# Shaping a nanobody against a DUF4911 domain

Target, a bacterial DUF4911 domain-containing protein: MNDENFLNLFFLIAPERFHFLKFIIEGYDNLGVVSSFNSDRGIVKIRCGGESFYELMELITELAPQIKHTLYGN

Starting nanobody: QVQLQESGGGLVQAGESLRLSCAASGGTSSIYHMGWFRQAPGKEREFVASIDISSGEKYAMDFVKGRFTISRDNSKNTLYLQMNSLKPEDTAVYYCAALGYSYYNGEYYSKTYWGQGTQVTVSS

The site is mostly helical. Target residues H19, F20, F23, I24 and Y28 offer a largely nonpolar surface, bordered by the polar R17, K22, D29, E62 and Q66. The nanobody covers it with its CDR loops and with framework residues such as F37, R45 and F47. Numbering is sequential along each chain and follows no antibody scheme.

Every structure and binding verdict here comes from computation rather than experiment. Each step makes substitutions in the working design, the best nanobody so far, and is compared with it.

## The loops around target H19 and F23

The first step is L99I, in CDR3. Judged against the working design, the variant's predicted hold is neither firmer nor looser, so L99 stays. Isoleucine packs against target K22 and F23 just as leucine does. Elsewhere, binder Y101 gains a hydrogen bond to target H19 while binder F47 loses touch with target F23. Either aliphatic shape appears acceptable here.

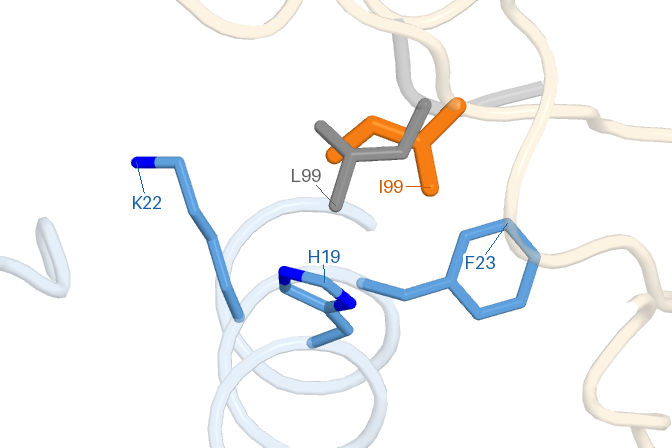
L99I beside target H19, K22 and F23, with the old side chain gray, the new one orange and target residues blue. These views use one predicted model apiece and draw its polar contacts as dashes; the text follows the consensus of the predictions, so the two can differ.

The G35R+S50L+E57H variant should bind far less tightly than the working design, and it is set aside. Originally, G35 in CDR1 grazes target F23, S50 in CDR2 rests against that ring, and E57 forms a salt bridge with target R17. The variant has no reliable modelled pose. Crowding near the ring and loss of the acidic partner for the arginine are both plausible causes.

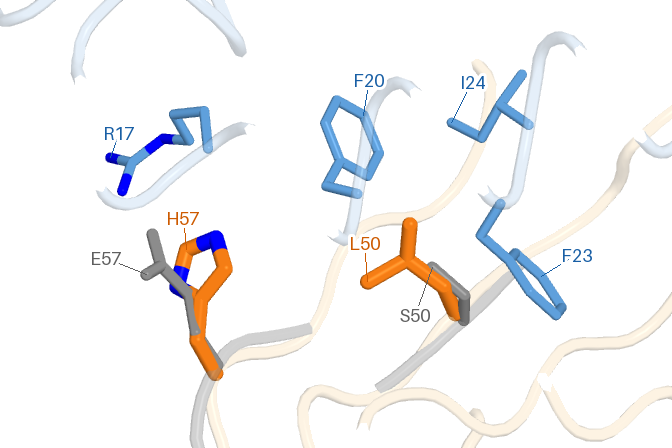
E57H and S50L, overlaid on the earlier pose, with target R17, F20, F23 and I24.

Once Y32L+S110T is introduced, the nanobody is predicted to bind more tightly, and this becomes the working design. In CDR1, leucine takes over tyrosine's packing against target H19. In CDR3, threonine brushes target H19 as well as the K22 that serine grazed. Binder L99 also reaches target H19, although binder F47 leaves target F23. Closer aliphatic packing around the histidine may explain the gain, but neither substitution is tested alone.

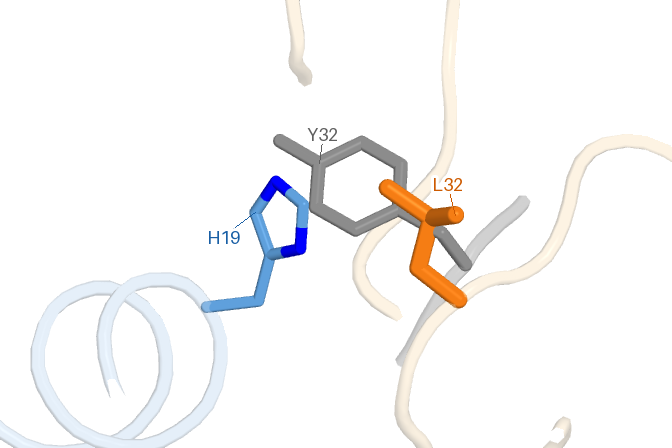
Y32L next to target H19.

Next comes G35R+Y59R+L99A, which is dropped for much weaker predicted binding. No dependable pose emerges. In the working design, Y59 in CDR2 lies against target R17, F20 and Q66, and L99 covers target H19, K22 and F23. The substitutions bring a positive charge toward the target arginine, trim a hydrophobic contact and again put a long side chain at position 35. Any of these could contribute.

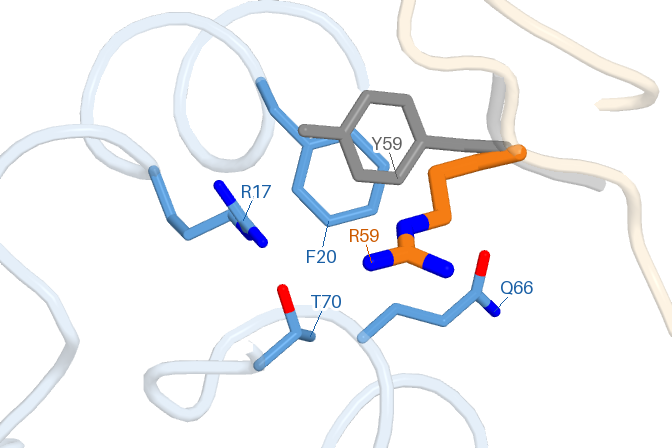
Y59R, overlaid on the earlier pose, with target R17, F20, Q66 and T70.

With Y101S, the modelled hold on the target is about the same, and the tyrosine is kept. This CDR3 ring only skims target H19, and serine makes no lasting contact. Position 101 therefore seems to contribute little.

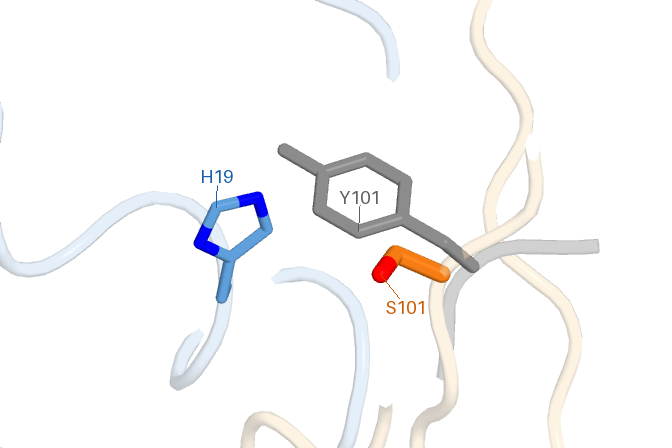
Y101S near target H19.

## The strands facing target F23 and the CDR2 flank

The G35H+S50G variant should bind much less tightly and is discarded. It adds a ring where G35 just meets target F23 and removes the serine side chain that packs there. The variant cannot be placed with confidence, which suggests that taking bulk from position 50 does not make room for it at 35.

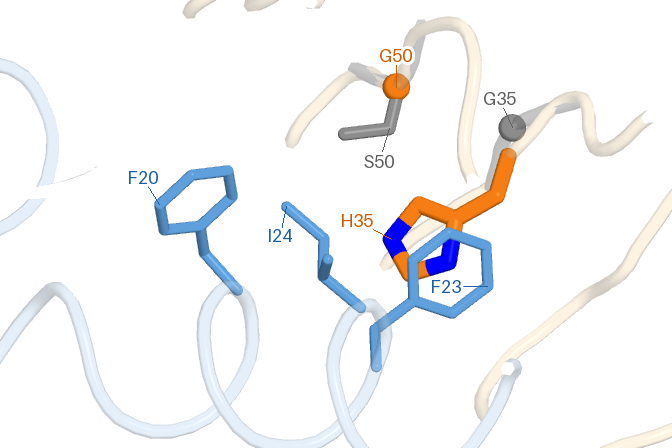
G35H and S50G, overlaid on the earlier pose, with target F20, F23 and I24.

Once M34V+G35Y+A98Y is introduced, the nanobody is expected to be a far weaker binder, so the working design stands. All the original residues lightly touch target F23, and the variant has no credible pose. Tyrosine can pack well against phenylalanine, but a light contact need not mean there is space for another ring.

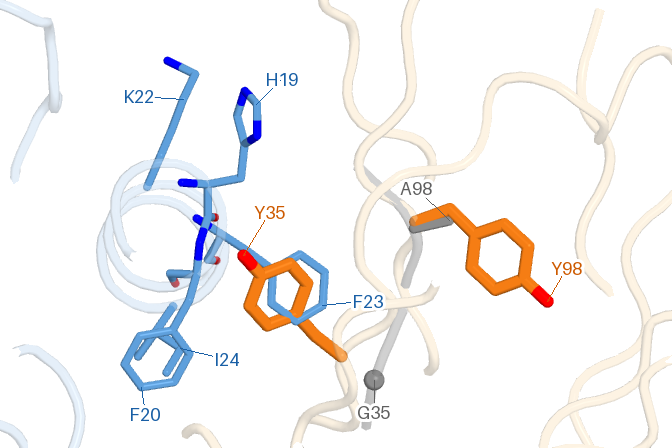
G35Y and A98Y, overlaid on the earlier pose, with target H19, F20, K22, F23 and I24.

L32F+E57D+A97V gives a large predicted loss of binding and is dropped. F32 still packs on target H19, D57 still pairs with target R17, and V97 in CDR3 meets target F23 as alanine did. The contacts alone do not explain the loss.

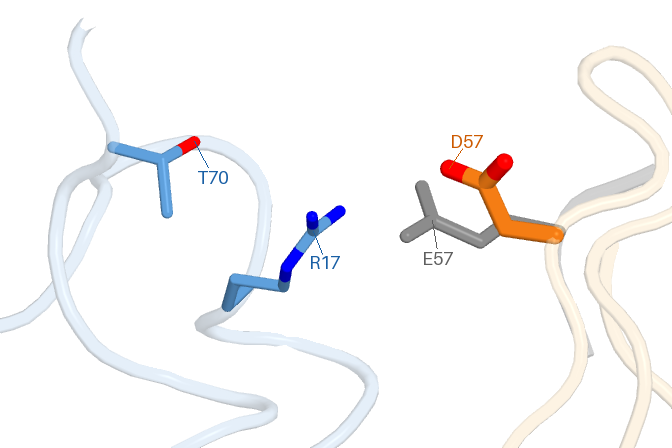
E57D with target R17 and T70.

For G35I+Y59F+A98Y, the computed hold is far looser, and nothing is carried forward. Phenylalanine preserves the ring that lay against target R17, F20 and Q66, but the other substitutions enlarge small residues beside target F23. No trustworthy pose results. Every replacement of G35 has ended this way, suggesting a shortage of space, although each came with other substitutions.

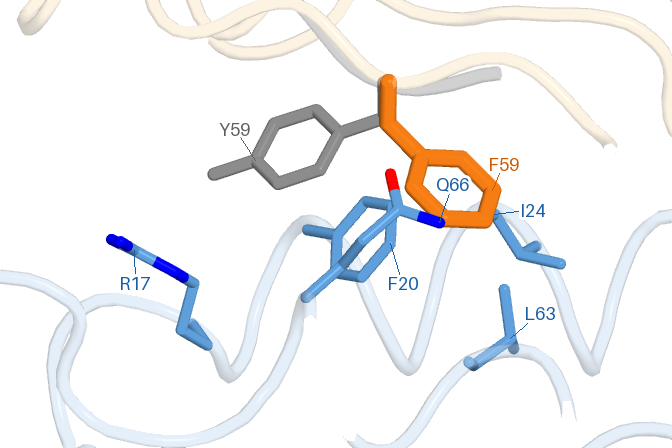
Y59F, overlaid on the earlier pose, with target R17, F20, I24, L63 and Q66.

## Target R17 and the rim of the site

The L32P+Y59E variant should bind less tightly than the working design and is not kept. Proline still touches target H19. Glutamate retains tyrosine's partners, target R17, F20 and Q66, and adds a salt bridge to the arginine. Binder H33 and Y101 also settle against target H19. The new contacts may fail to repay the loss of a broad aromatic surface, or proline may strain CDR1.

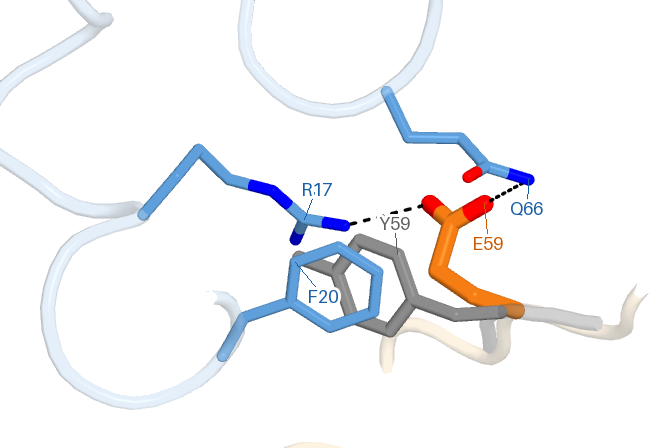
Y59E with target R17, F20 and Q66.

Once S55D+Y103D+T110S is introduced, the nanobody becomes a tighter binder in the model, and all three substitutions are carried forward. Positions 55 in CDR2 and 103 in CDR3 make no steady target contact before or after. Position 110 returns to serine, which grazes target K22 but no longer H19. These contacts do not account for the gain, and an effect of charge or loop shape is only a possibility.

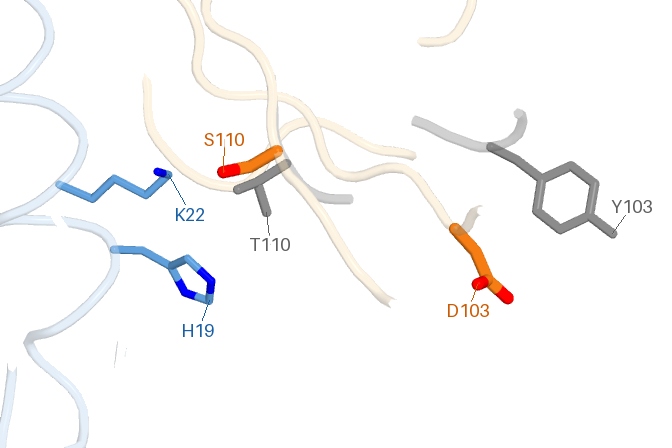
T110S and Y103D with target H19 and K22.

L32F+E57D+Y59N is predicted to bind worse and is set aside. F32 keeps the contact with target H19. D57 forms a salt bridge with target R17, which E57 only brushes in the current working design. N59 hydrogen-bonds to the same arginine and still touches target F20, but gives up tyrosine's contact with Q66. Again, extra polar bonds to the arginine do not bring an overall gain.

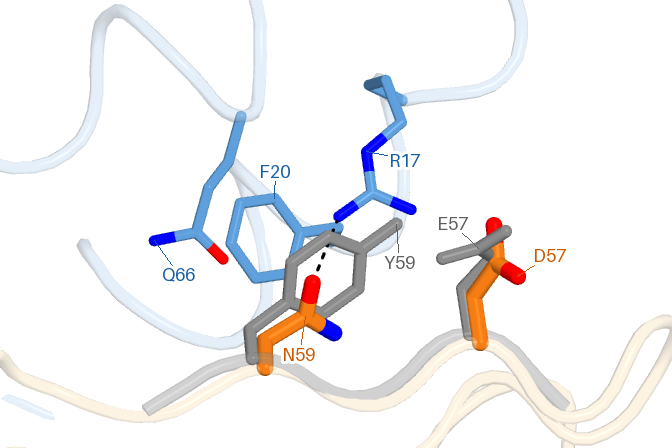
Y59N and E57D with target R17, F20 and Q66.

## The aromatic patch at target F20 and F23

Judged against the working design, H33K+L99I has a far looser predicted hold and is rejected. H33 in CDR1 packs on target F20 and F23, and L99 on target H19 and F23, whereas the variant finds no convincing pose. Since L99I alone was neutral in an earlier background, lysine is the likelier cause. Burying its charge against nonpolar rings would be costly.

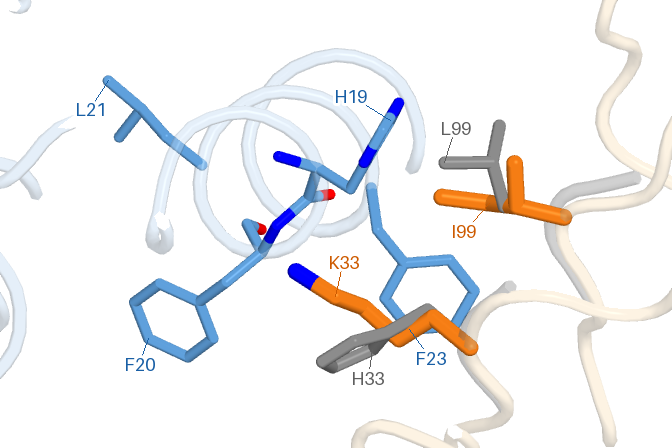
L99I and H33K, overlaid on the earlier pose, with target H19, F20, L21 and F23.

The Y59L+A97L variant should bind far less tightly, so it too is left behind. Leucine at 59 keeps target F20 and Q66 and reaches I24, while leucine at 97 stays against target F23. Binder D52 and E57 also come against target F20, which may place their charges unfavorably. Both enlargements of A97 accompany large losses, hinting at a tight space, though neither is isolated.

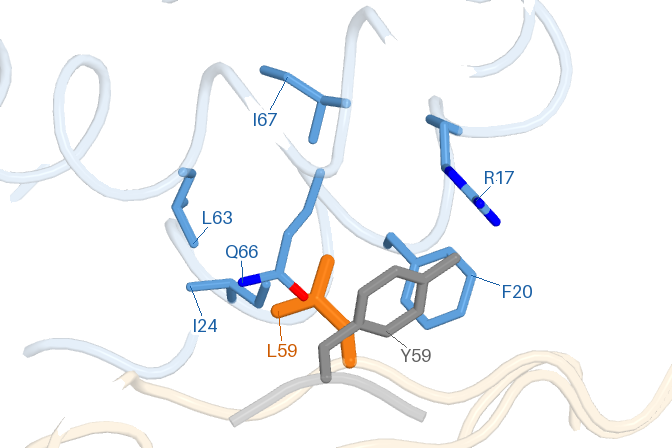
Y59L with target R17, F20, I24, L63, Q66 and I67.

Once H33L is introduced, the nanobody is predicted to bind more tightly, and the variant becomes the working design. Leucine keeps histidine's contacts with target F20 and F23 and extends to H19. Binder T112 also reaches target F23, while binder F37 loses target Y28. This lone substitution earns the credit, probably because a nonpolar side chain suits the aromatic patch better than a polar ring.

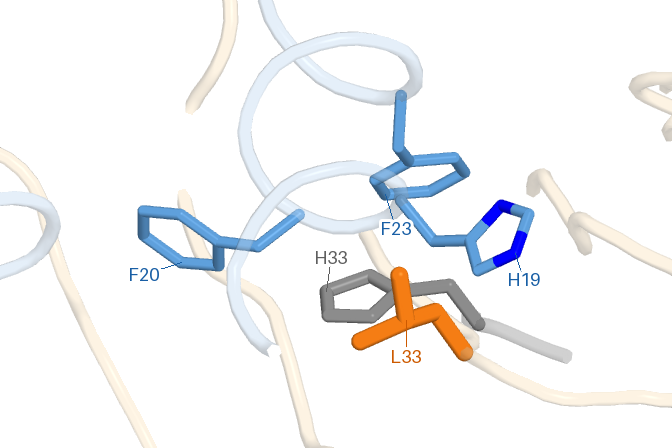
H33L against target H19, F20 and F23.

M34W brings no predicted gain or loss, and methionine stays. Tryptophan only grazes target F23, as methionine does, while binder F37 regains target Y28. The side chain probably points away from the interface, so its added size offers little.

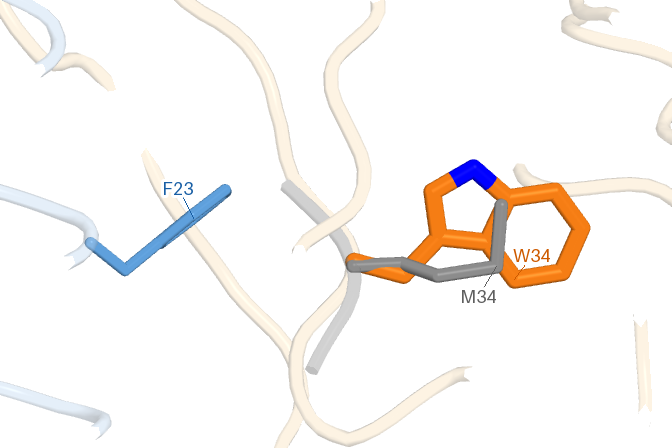
M34W near target F23.

## What the target asks of a binder

The best design carries Y32L+H33L+S55D+Y103D. It has a confidently modelled interface and is predicted to bind far better than the starting nanobody.

Final nanobody: QVQLQESGGGLVQAGESLRLSCAASGGTSSILLMGWFRQAPGKEREFVASIDISDGEKYAMDFVKGRFTISRDNSKNTLYLQMNSLKPEDTAVYYCAALGYSDYNGEYYSKTYWGQGTQVTVSS

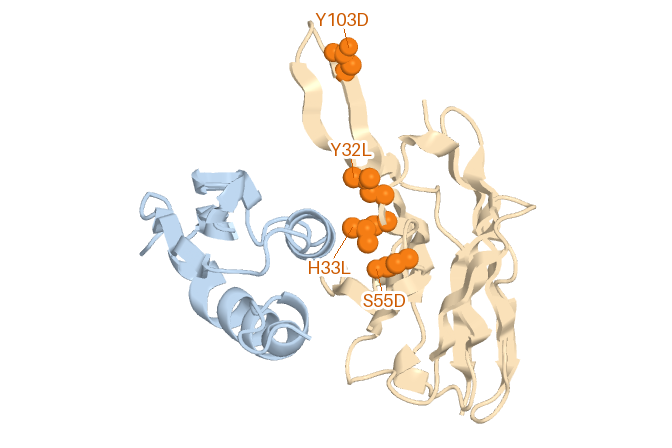
The final complex, with the target pale blue, the binder pale orange and side chains that differ from the start as orange spheres.

The predictions favor aliphatic cover for target H19, F20 and F23, supplied by binder leucines 32, 33 and 99, with the clearest evidence at 33. They also favor keeping binder G35, S50, A97 and A98 small beside target F23, and retaining Y59, which finally packs on target F20, L63 and Q66 and hydrogen-bonds to the backbone of target E62. These latter preferences rest on combined substitutions. The aspartates at binder positions 55 and 103 belong to a favored combination, but their role is unexplained.

The framework supplies contacts that no step tests. Binder F37, F47 and W114 cover target F23, I24, G27 and Y28 between them, and binder R45 pairs with target D29. At the rim, binder E57 pairs with target R17. The predictions argue against bulk at position 35, positive charge at 33, and trading the tyrosine at 59 for extra polar bonds to the target arginine.